The target was the HicB-like antitoxin of toxin-antitoxin system domain-containing protein from the Parcubacteria group, possibly a single domain of it.

Target sequence: MNKKSQKILSYNAIFTPNEQKGFNVSFPDFPGCVTFGNSFEDAKRYAREALELWIEELNQNKVFFFK

Starting nanobody, numbered sequentially along the chain: QVQLVESGGGLVQAGGSLRLSCAASGRTSFIFAMGWFRQAQGKEREFVATIILRGDSTYYTNSVKGRFTISRDDATNTVYLQMNSLKPEDTAIYYCAALVFGMPDSYSNPDDYRYWGQGTQVTVSS

Folding the sequences together gives this model.
């Protein structure tokens, strides 16, 4: 098993090998924030981008609920 | 954070062709796939075609294989659906949709698509 764990923007990310010789990426603290890359380096880059979008959408939802 | 705008729908006779366009704007770097779904009157929205932008994989529902071709233009963040040999049963509202979270094998489930366009009507007369 070639799973990897690494921090991205201070959150744990789990990298699971995929059939494209890259990794699927999930964030345990953010269910549904998942992505993938066709290499480890692509998976890391895309995971950061996905997490940034996820956090931005959470902040927009919090602002909406306060109004 | 992403807007999708469809165009190219209309009225066409059976056997004819149409090309649909979907232009994405906003934070488009997060999109890993763009696809087309359609909804005929009285039916559920169904998968038509998807292109995976991290690579060159394309997927089609069986009833459109060989007739429809999905393609992309990365310079304009636009995805196209070339629809040839149109049939009356292709009549529907066609929706563009974008995947930003998920795996590439989620392409056929509309619940996995985060962003949707407003739809464009395609009507194929007999």

All structures and binding effects described here were computed, and none was measured.

## Round 1: Val100Ile

Once Val100Ile was made in CDR3, the binder was predicted to grip the target about as tightly as the starting design did. Val100 had rested against Leu53 in a target helix, whereas isoleucine only grazed that residue. The extra carbon apparently found no useful hydrophobic surface to cover, and valine was kept.

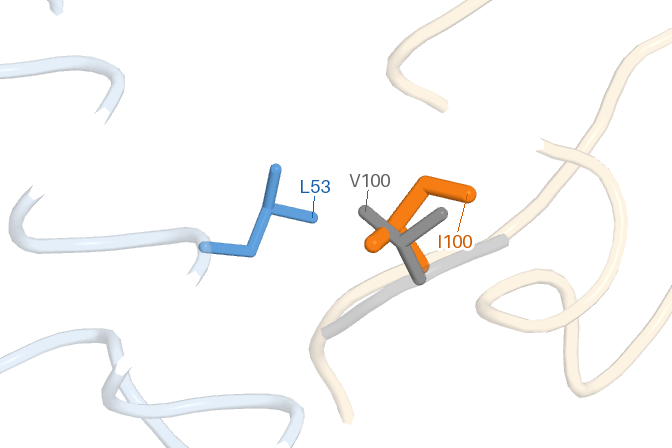
Val100Ile beside target Leu53, with the old side chain in gray, the new one in orange and target residues in blue. Only one of the repeated predictions is pictured each time, with dashes for its possible hydrogen bonds; a bond that most other predictions lack is treated as absent in the text.

## Round 2: Phe30Asn/Phe101Ile

With Phe30Asn/Phe101Ile installed, the binder was predicted to be far inferior to the starting design. Phe30 in CDR1 had lain against the target's Glu49 and Leu53, while Phe101 in CDR3 had nestled among target Cys33, Ala50, Leu53 and Trp54. The variant could not be placed reliably on the target. Removing both aromatic rings probably cost too much hydrophobic contact, although neither mutation could be blamed individually. Both were discarded.

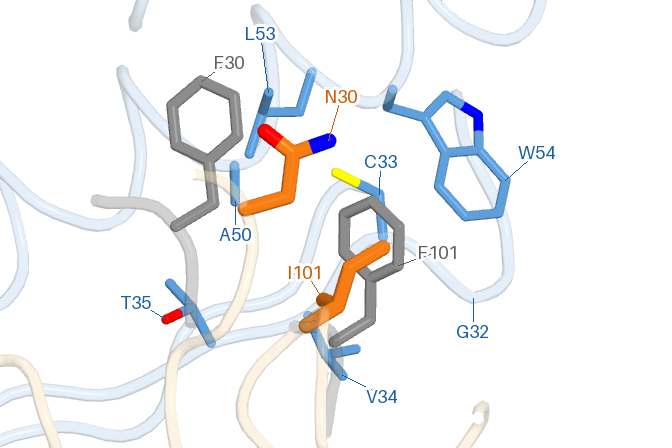
Phe30Asn/Phe101Ile, shown with target residues including Cys33, Ala50, Leu53 and Trp54.

## Round 3: Phe32His

Phe32His was roughly binding-neutral in the prediction. The CDR1 phenylalanine had leaned on Phe36 in a target strand, and histidine did the same, while the binder's Met103 picked up a contact with target Val34. A flat aromatic ring seemed to serve here even when smaller and more polar. With no clear gain, the starting design remained the best so far.

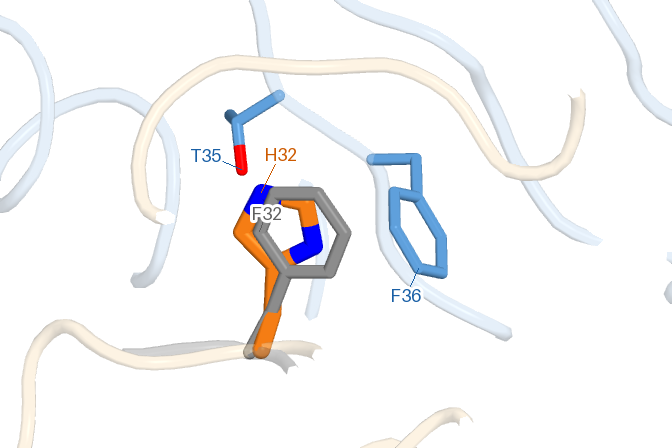
Phe32His next to target Thr35 and Phe36.

## Round 4: Gly102Gln

The Gly102Gln variant was predicted to be much less able to bind the target. Gly102 in CDR3 had formed a backbone-to-backbone hydrogen bond with Val34 in a target strand, and with glutamine there no dependable bound structure emerged. Having no side chain, glycine can approach a strand closely and adopt backbone angles that other residues find costly. Either property may have mattered, and glycine stayed.

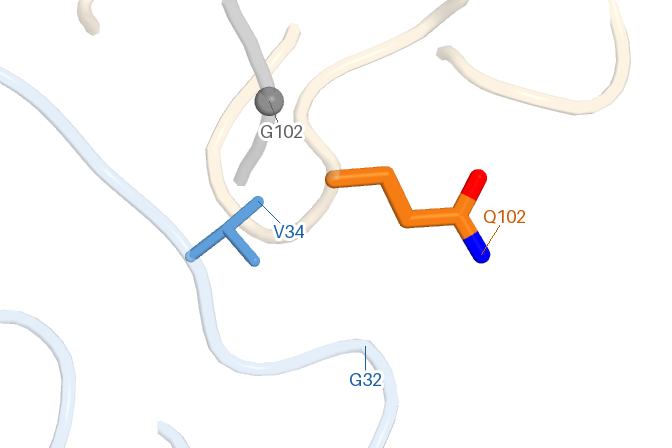
Gly102Gln near target Gly32 and Val34.

## Round 5: Gly102Tyr

For Gly102Tyr, the model expected binding to fall steeply. Again the binder's position became uncertain, so the backbone bond to target Val34 could no longer be traced. A flexible polar side chain and a bulky aromatic one had now fared alike, suggesting that the obstacle was space or backbone geometry more than side-chain chemistry. The mutation was dropped.

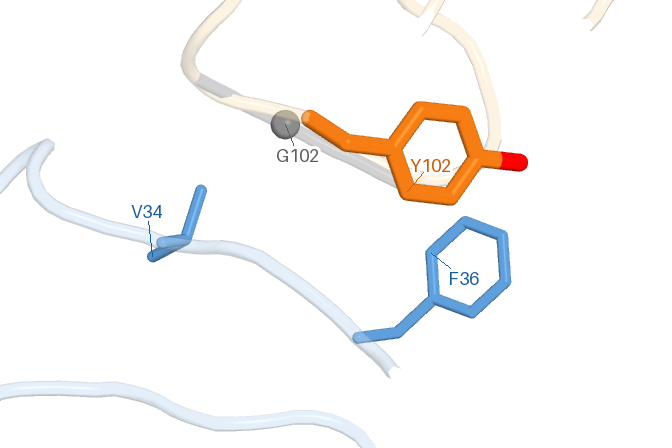
Gly102Tyr alongside target Val34 and Phe36.

## Round 6: Ile52Thr/Arg54Pro

With Ile52Thr/Arg54Pro applied in CDR2, predicted binding was greatly reduced. The binder's Ile52 had only brushed target Phe36, but Arg54 had been extensively engaged. It had hydrogen-bonded to target Thr35 and the backbone of Phe36, lain against Phe36 and Tyr46, and used its own backbone to bond with Asn38.

The variant had no trustworthy placement. Proline lacks arginine's reach and hydrogen-bond donors and also constrains the loop, which made it the likelier cause, though it was not tested alone. Neither mutation was kept.

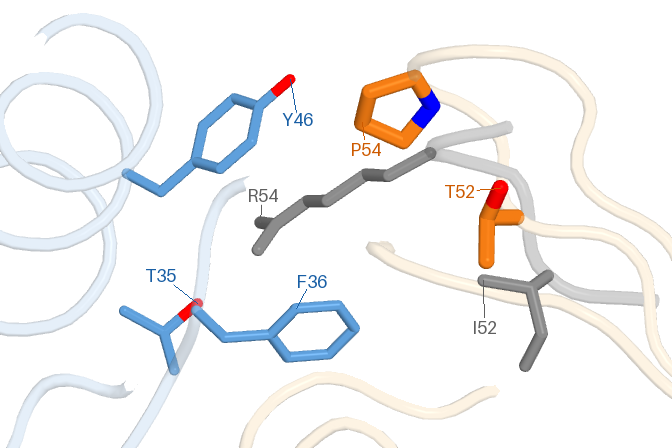
Ile52Thr/Arg54Pro facing target Thr35, Phe36 and Tyr46.

## Round 7: Gly102Tyr/Pro104Ile

Once Gly102Tyr/Pro104Ile was introduced, the binder was expected to hold the target far more loosely than the best design so far did. Gly102 had bonded to the backbone of target Val34, and Pro104 had sat against target Phe36, but the variant's binding mode was unresolved. Gly102Tyr had been highly damaging alone, so this round showed only that Pro104Ile did not rescue it. The pair was set aside.

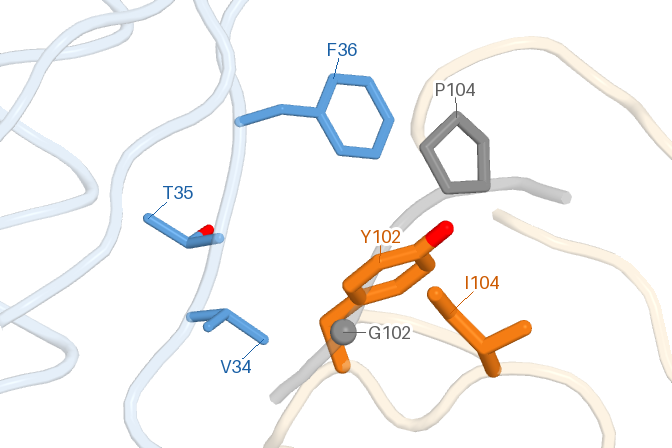
Gly102Tyr/Pro104Ile along target Val34, Thr35 and Phe36.

## Round 8: Met103Ile

With Met103Ile in place, the model judged the binder superior to the starting design. Methionine at this CDR3 position had touched the target's Asn24. Isoleucine preserved that contact and also reached Phe36, already a partner of the binder's Phe32, Arg54 and Pro104. Its branched, less flexible side chain plausibly completed the hydrophobic cluster around that ring. This variant became the best design so far.

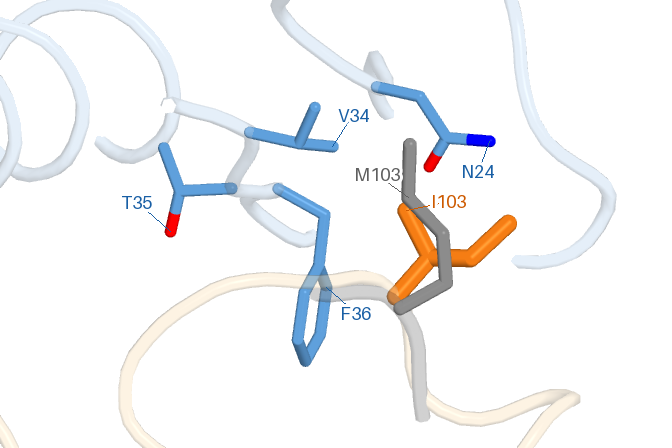
Met103Ile with target Asn24, Val34, Thr35 and Phe36.

## Round 9: Arg54Tyr/Ile103Val

Arg54Tyr/Ile103Val was a large predicted loss for binding relative to the Met103Ile design. Arg54 had supplied hydrogen bonds to target Thr35, Phe36 and Asn38, and Ile103 had contacted Asn24 and Phe36. The new complex was too uncertain to interpret. Tyrosine could hardly reproduce arginine's array of donors, and the shorter valine may have loosened the packing, but their effects could not be separated. Arg54 and Ile103 were retained.

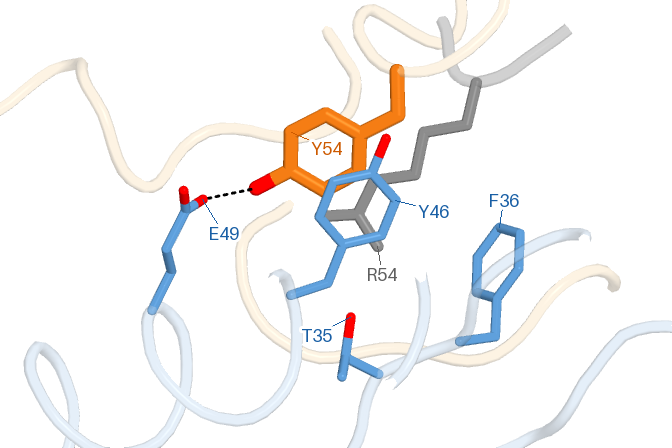
Arg54Tyr near target Thr35, Phe36, Tyr46 and Glu49.

## Round 10: Phe30Ala

The Phe30Ala variant was predicted to be better able to bind than the best design so far. Phenylalanine had contacted target Glu49 and Leu53, while alanine kept only Glu49. Elsewhere, however, the binder's Arg27 gained a salt bridge to Glu49 and a contact with Glu52, and the backbone of framework residue Gln1 formed a hydrogen bond to Glu56.

Removing the bulky ring may have let CDR1 settle against the acidic face of the helix, where a positive charge is well suited. Phe30Ala was carried forward with Met103Ile.

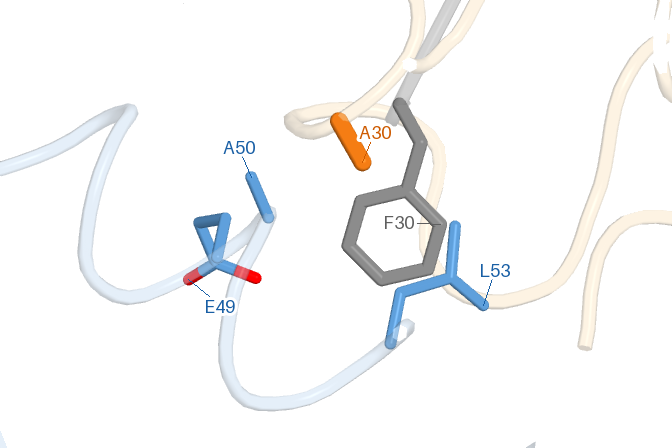
Phe30Ala beside target Glu49, Ala50 and Leu53.

## Round 11: Gly55Ser/Ile103Asn

For Gly55Ser/Ile103Asn, binding was expected to fall below that of the best design so far. Position 55 in CDR2 made no lasting contact with the target as either glycine or serine. At position 103, asparagine gave up isoleucine's contacts with target Asn24 and Phe36. A polar amide was probably a poor match for that hydrophobic cluster, although serine might also have disturbed the shape of CDR2. Both mutations were rejected.

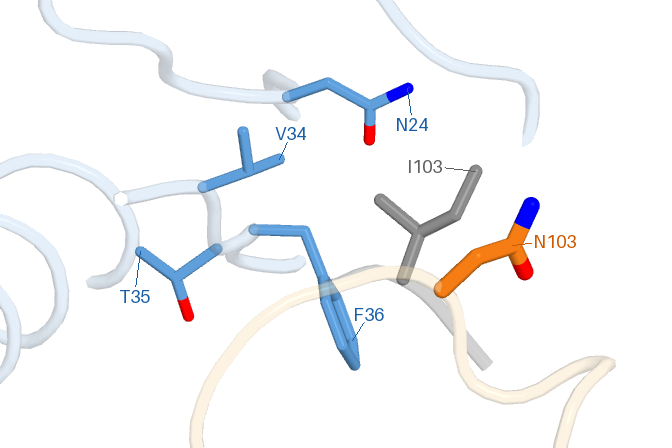
Ile103Asn opposite target Asn24, Val34, Thr35 and Phe36.

## Round 12: Tyr115Ala

With Tyr115Ala applied, modelled binding to the target was reduced. In the best design so far, this CDR3 tyrosine had rested on target Leu53 and hydrogen-bonded to Glu57, and alanine maintained neither interaction. Tyrosine seemed to suit this stretch of helix because it offered both a ring for the leucine and a hydroxyl for the carboxylate. It was left in place.

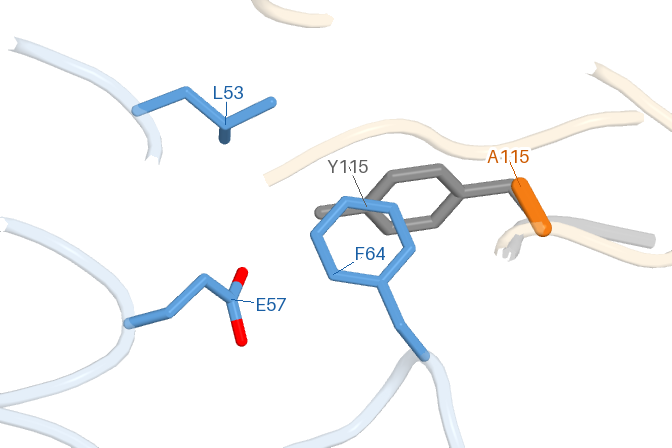
Tyr115Ala with target Leu53, Glu57 and Phe64.

## Round 13: Phe32Leu

Once Phe32Leu was made, the binder was predicted to grip more loosely than the best design so far did. Leucine still touched target Phe36, so the contacts alone did not explain the decline. Since histidine had been tolerated earlier, a flat ring may have mattered more here than hydrophobicity. Phe32 was kept.

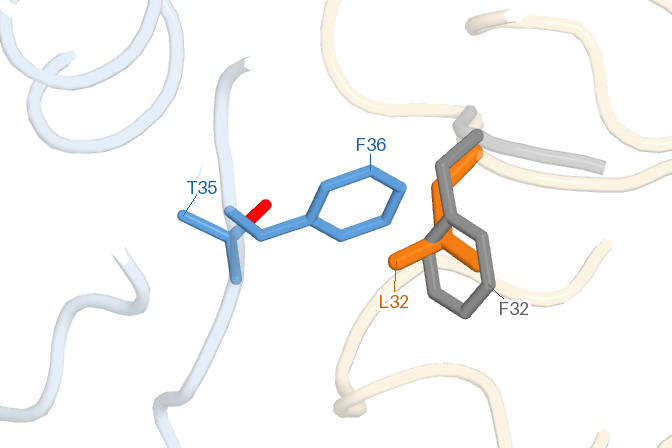
Phe32Leu next to target Thr35 and Phe36.

## Round 14: Phe101Tyr

With Phe101Tyr installed, the binder was computed to be about equivalent to the best design so far. Tyrosine preserved phenylalanine's contacts with target Cys33, Ala50, Leu53 and Trp54. It also reached Glu57, and hydrogen-bonded to that residue and to the backbone of Trp54. These bonds may only have repaid the cost of stripping water from the polar groups involved. The mutation was not adopted.

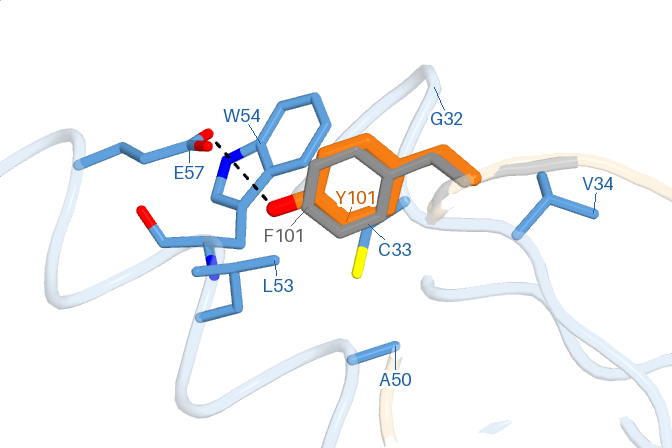
Phe101Tyr among target residues including Cys33, Ala50, Leu53, Trp54 and Glu57.

## Round 15: Val100Tyr/Arg114Leu

Val100Tyr/Arg114Leu was a severe loss for predicted binding. Tyr100 touched target Leu53, as valine had. Arg114 in CDR3, which began with a salt bridge to target Glu57, by now only skimmed Trp54 and Glu57, and leucine made no stable contact.

Meanwhile, the binder's Arg27 lost its salt bridge to Glu49 and its contact with Glu52, and Ser29 lost touch with Glu49. The bulky tyrosine may have pushed CDR1 off the helix, but losing a positive charge near an acidic surface could also have contributed. Neither mutation was carried forward.

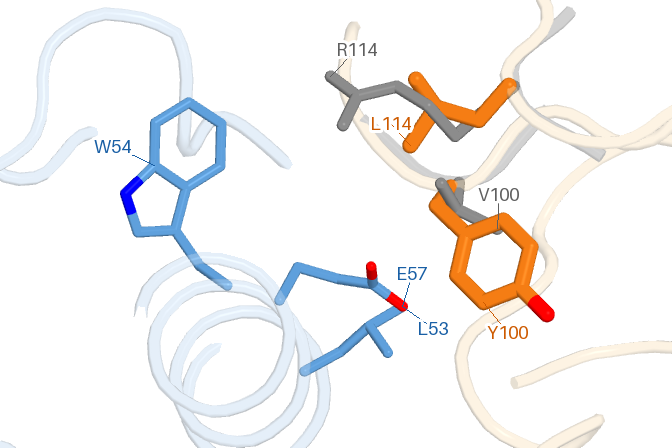
Val100Tyr/Arg114Leu near target Leu53, Trp54 and Glu57.

## Round 16: Phe101Trp/Arg114His

The Phe101Trp/Arg114His variant was predicted to bind better than the best design so far. Tryptophan retained the contacts with target Cys33, Ala50, Leu53 and Trp54, extended to Glu57, and hydrogen-bonded to the backbone of Ala50. His114 had no persistent target contact, in place of arginine's marginal ones. The larger indole ring, with its NH donor, plausibly fitted the pocket more fully, but neither mutation was tested alone. Both were kept.

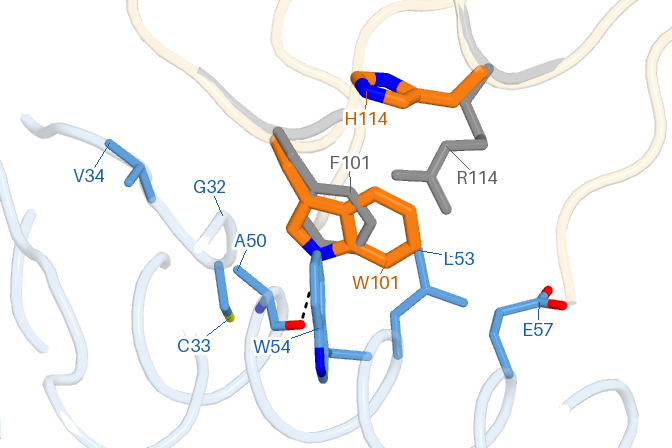
Phe101Trp/Arg114His with target residues including Cys33, Ala50, Leu53, Trp54 and Glu57.

## What the predictions favored

The best design overall carried Phe30Ala/Phe101Trp/Met103Ile/Arg114His. It was predicted to bind far better than the starting nanobody, and its interface was modelled with confidence.

Final sequence: QVQLVESGGGLVQAGGSLRLSCAASGRTSAIFAMGWFRQAQGKEREFVATIILRGDSTYYTNSVKGRFTISRDDATNTVYLQMNSLKPEDTAIYYCAALVWGIPDSYSNPDDYHYWGQGTQVTVSS

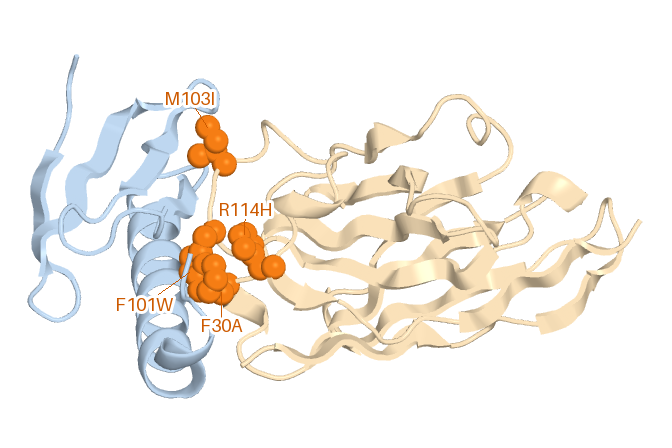
The whole final complex, with the target in pale blue, the binder in pale orange and the side chains that differ from the start as orange spheres.

Along the target's helix, the predictions favored a large aromatic residue at binder position 101, in the pocket formed by Cys33, Ala50, Leu53 and Trp54. Phenylalanine and tyrosine were comparable there, and tryptophan featured in the best design. Leu53 was also covered by a compact hydrophobic residue at binder position 100 and by Tyr115, which bonded to Glu57. A small side chain at position 30 appeared to help Arg27 engage the acidic face, where it finally formed salt bridges with target Glu52 and Glu56.

Along the target's strand, the predictions favored Gly102 for backbone pairing with Val34, and a cluster around Phe36 built from an aromatic ring at binder position 32, Ile103 and Pro104. Arg54 tied this region together with hydrogen bonds to target Thr35, Phe36 and Asn38.

The changes to avoid were adding a side chain at binder position 102, trimming Tyr115 to alanine and putting leucine at position 32. Replacing Arg54, or introducing isoleucine at 101, asparagine at 103 or tyrosine at 100, also looked unfavorable, though these were seen only in paired mutations.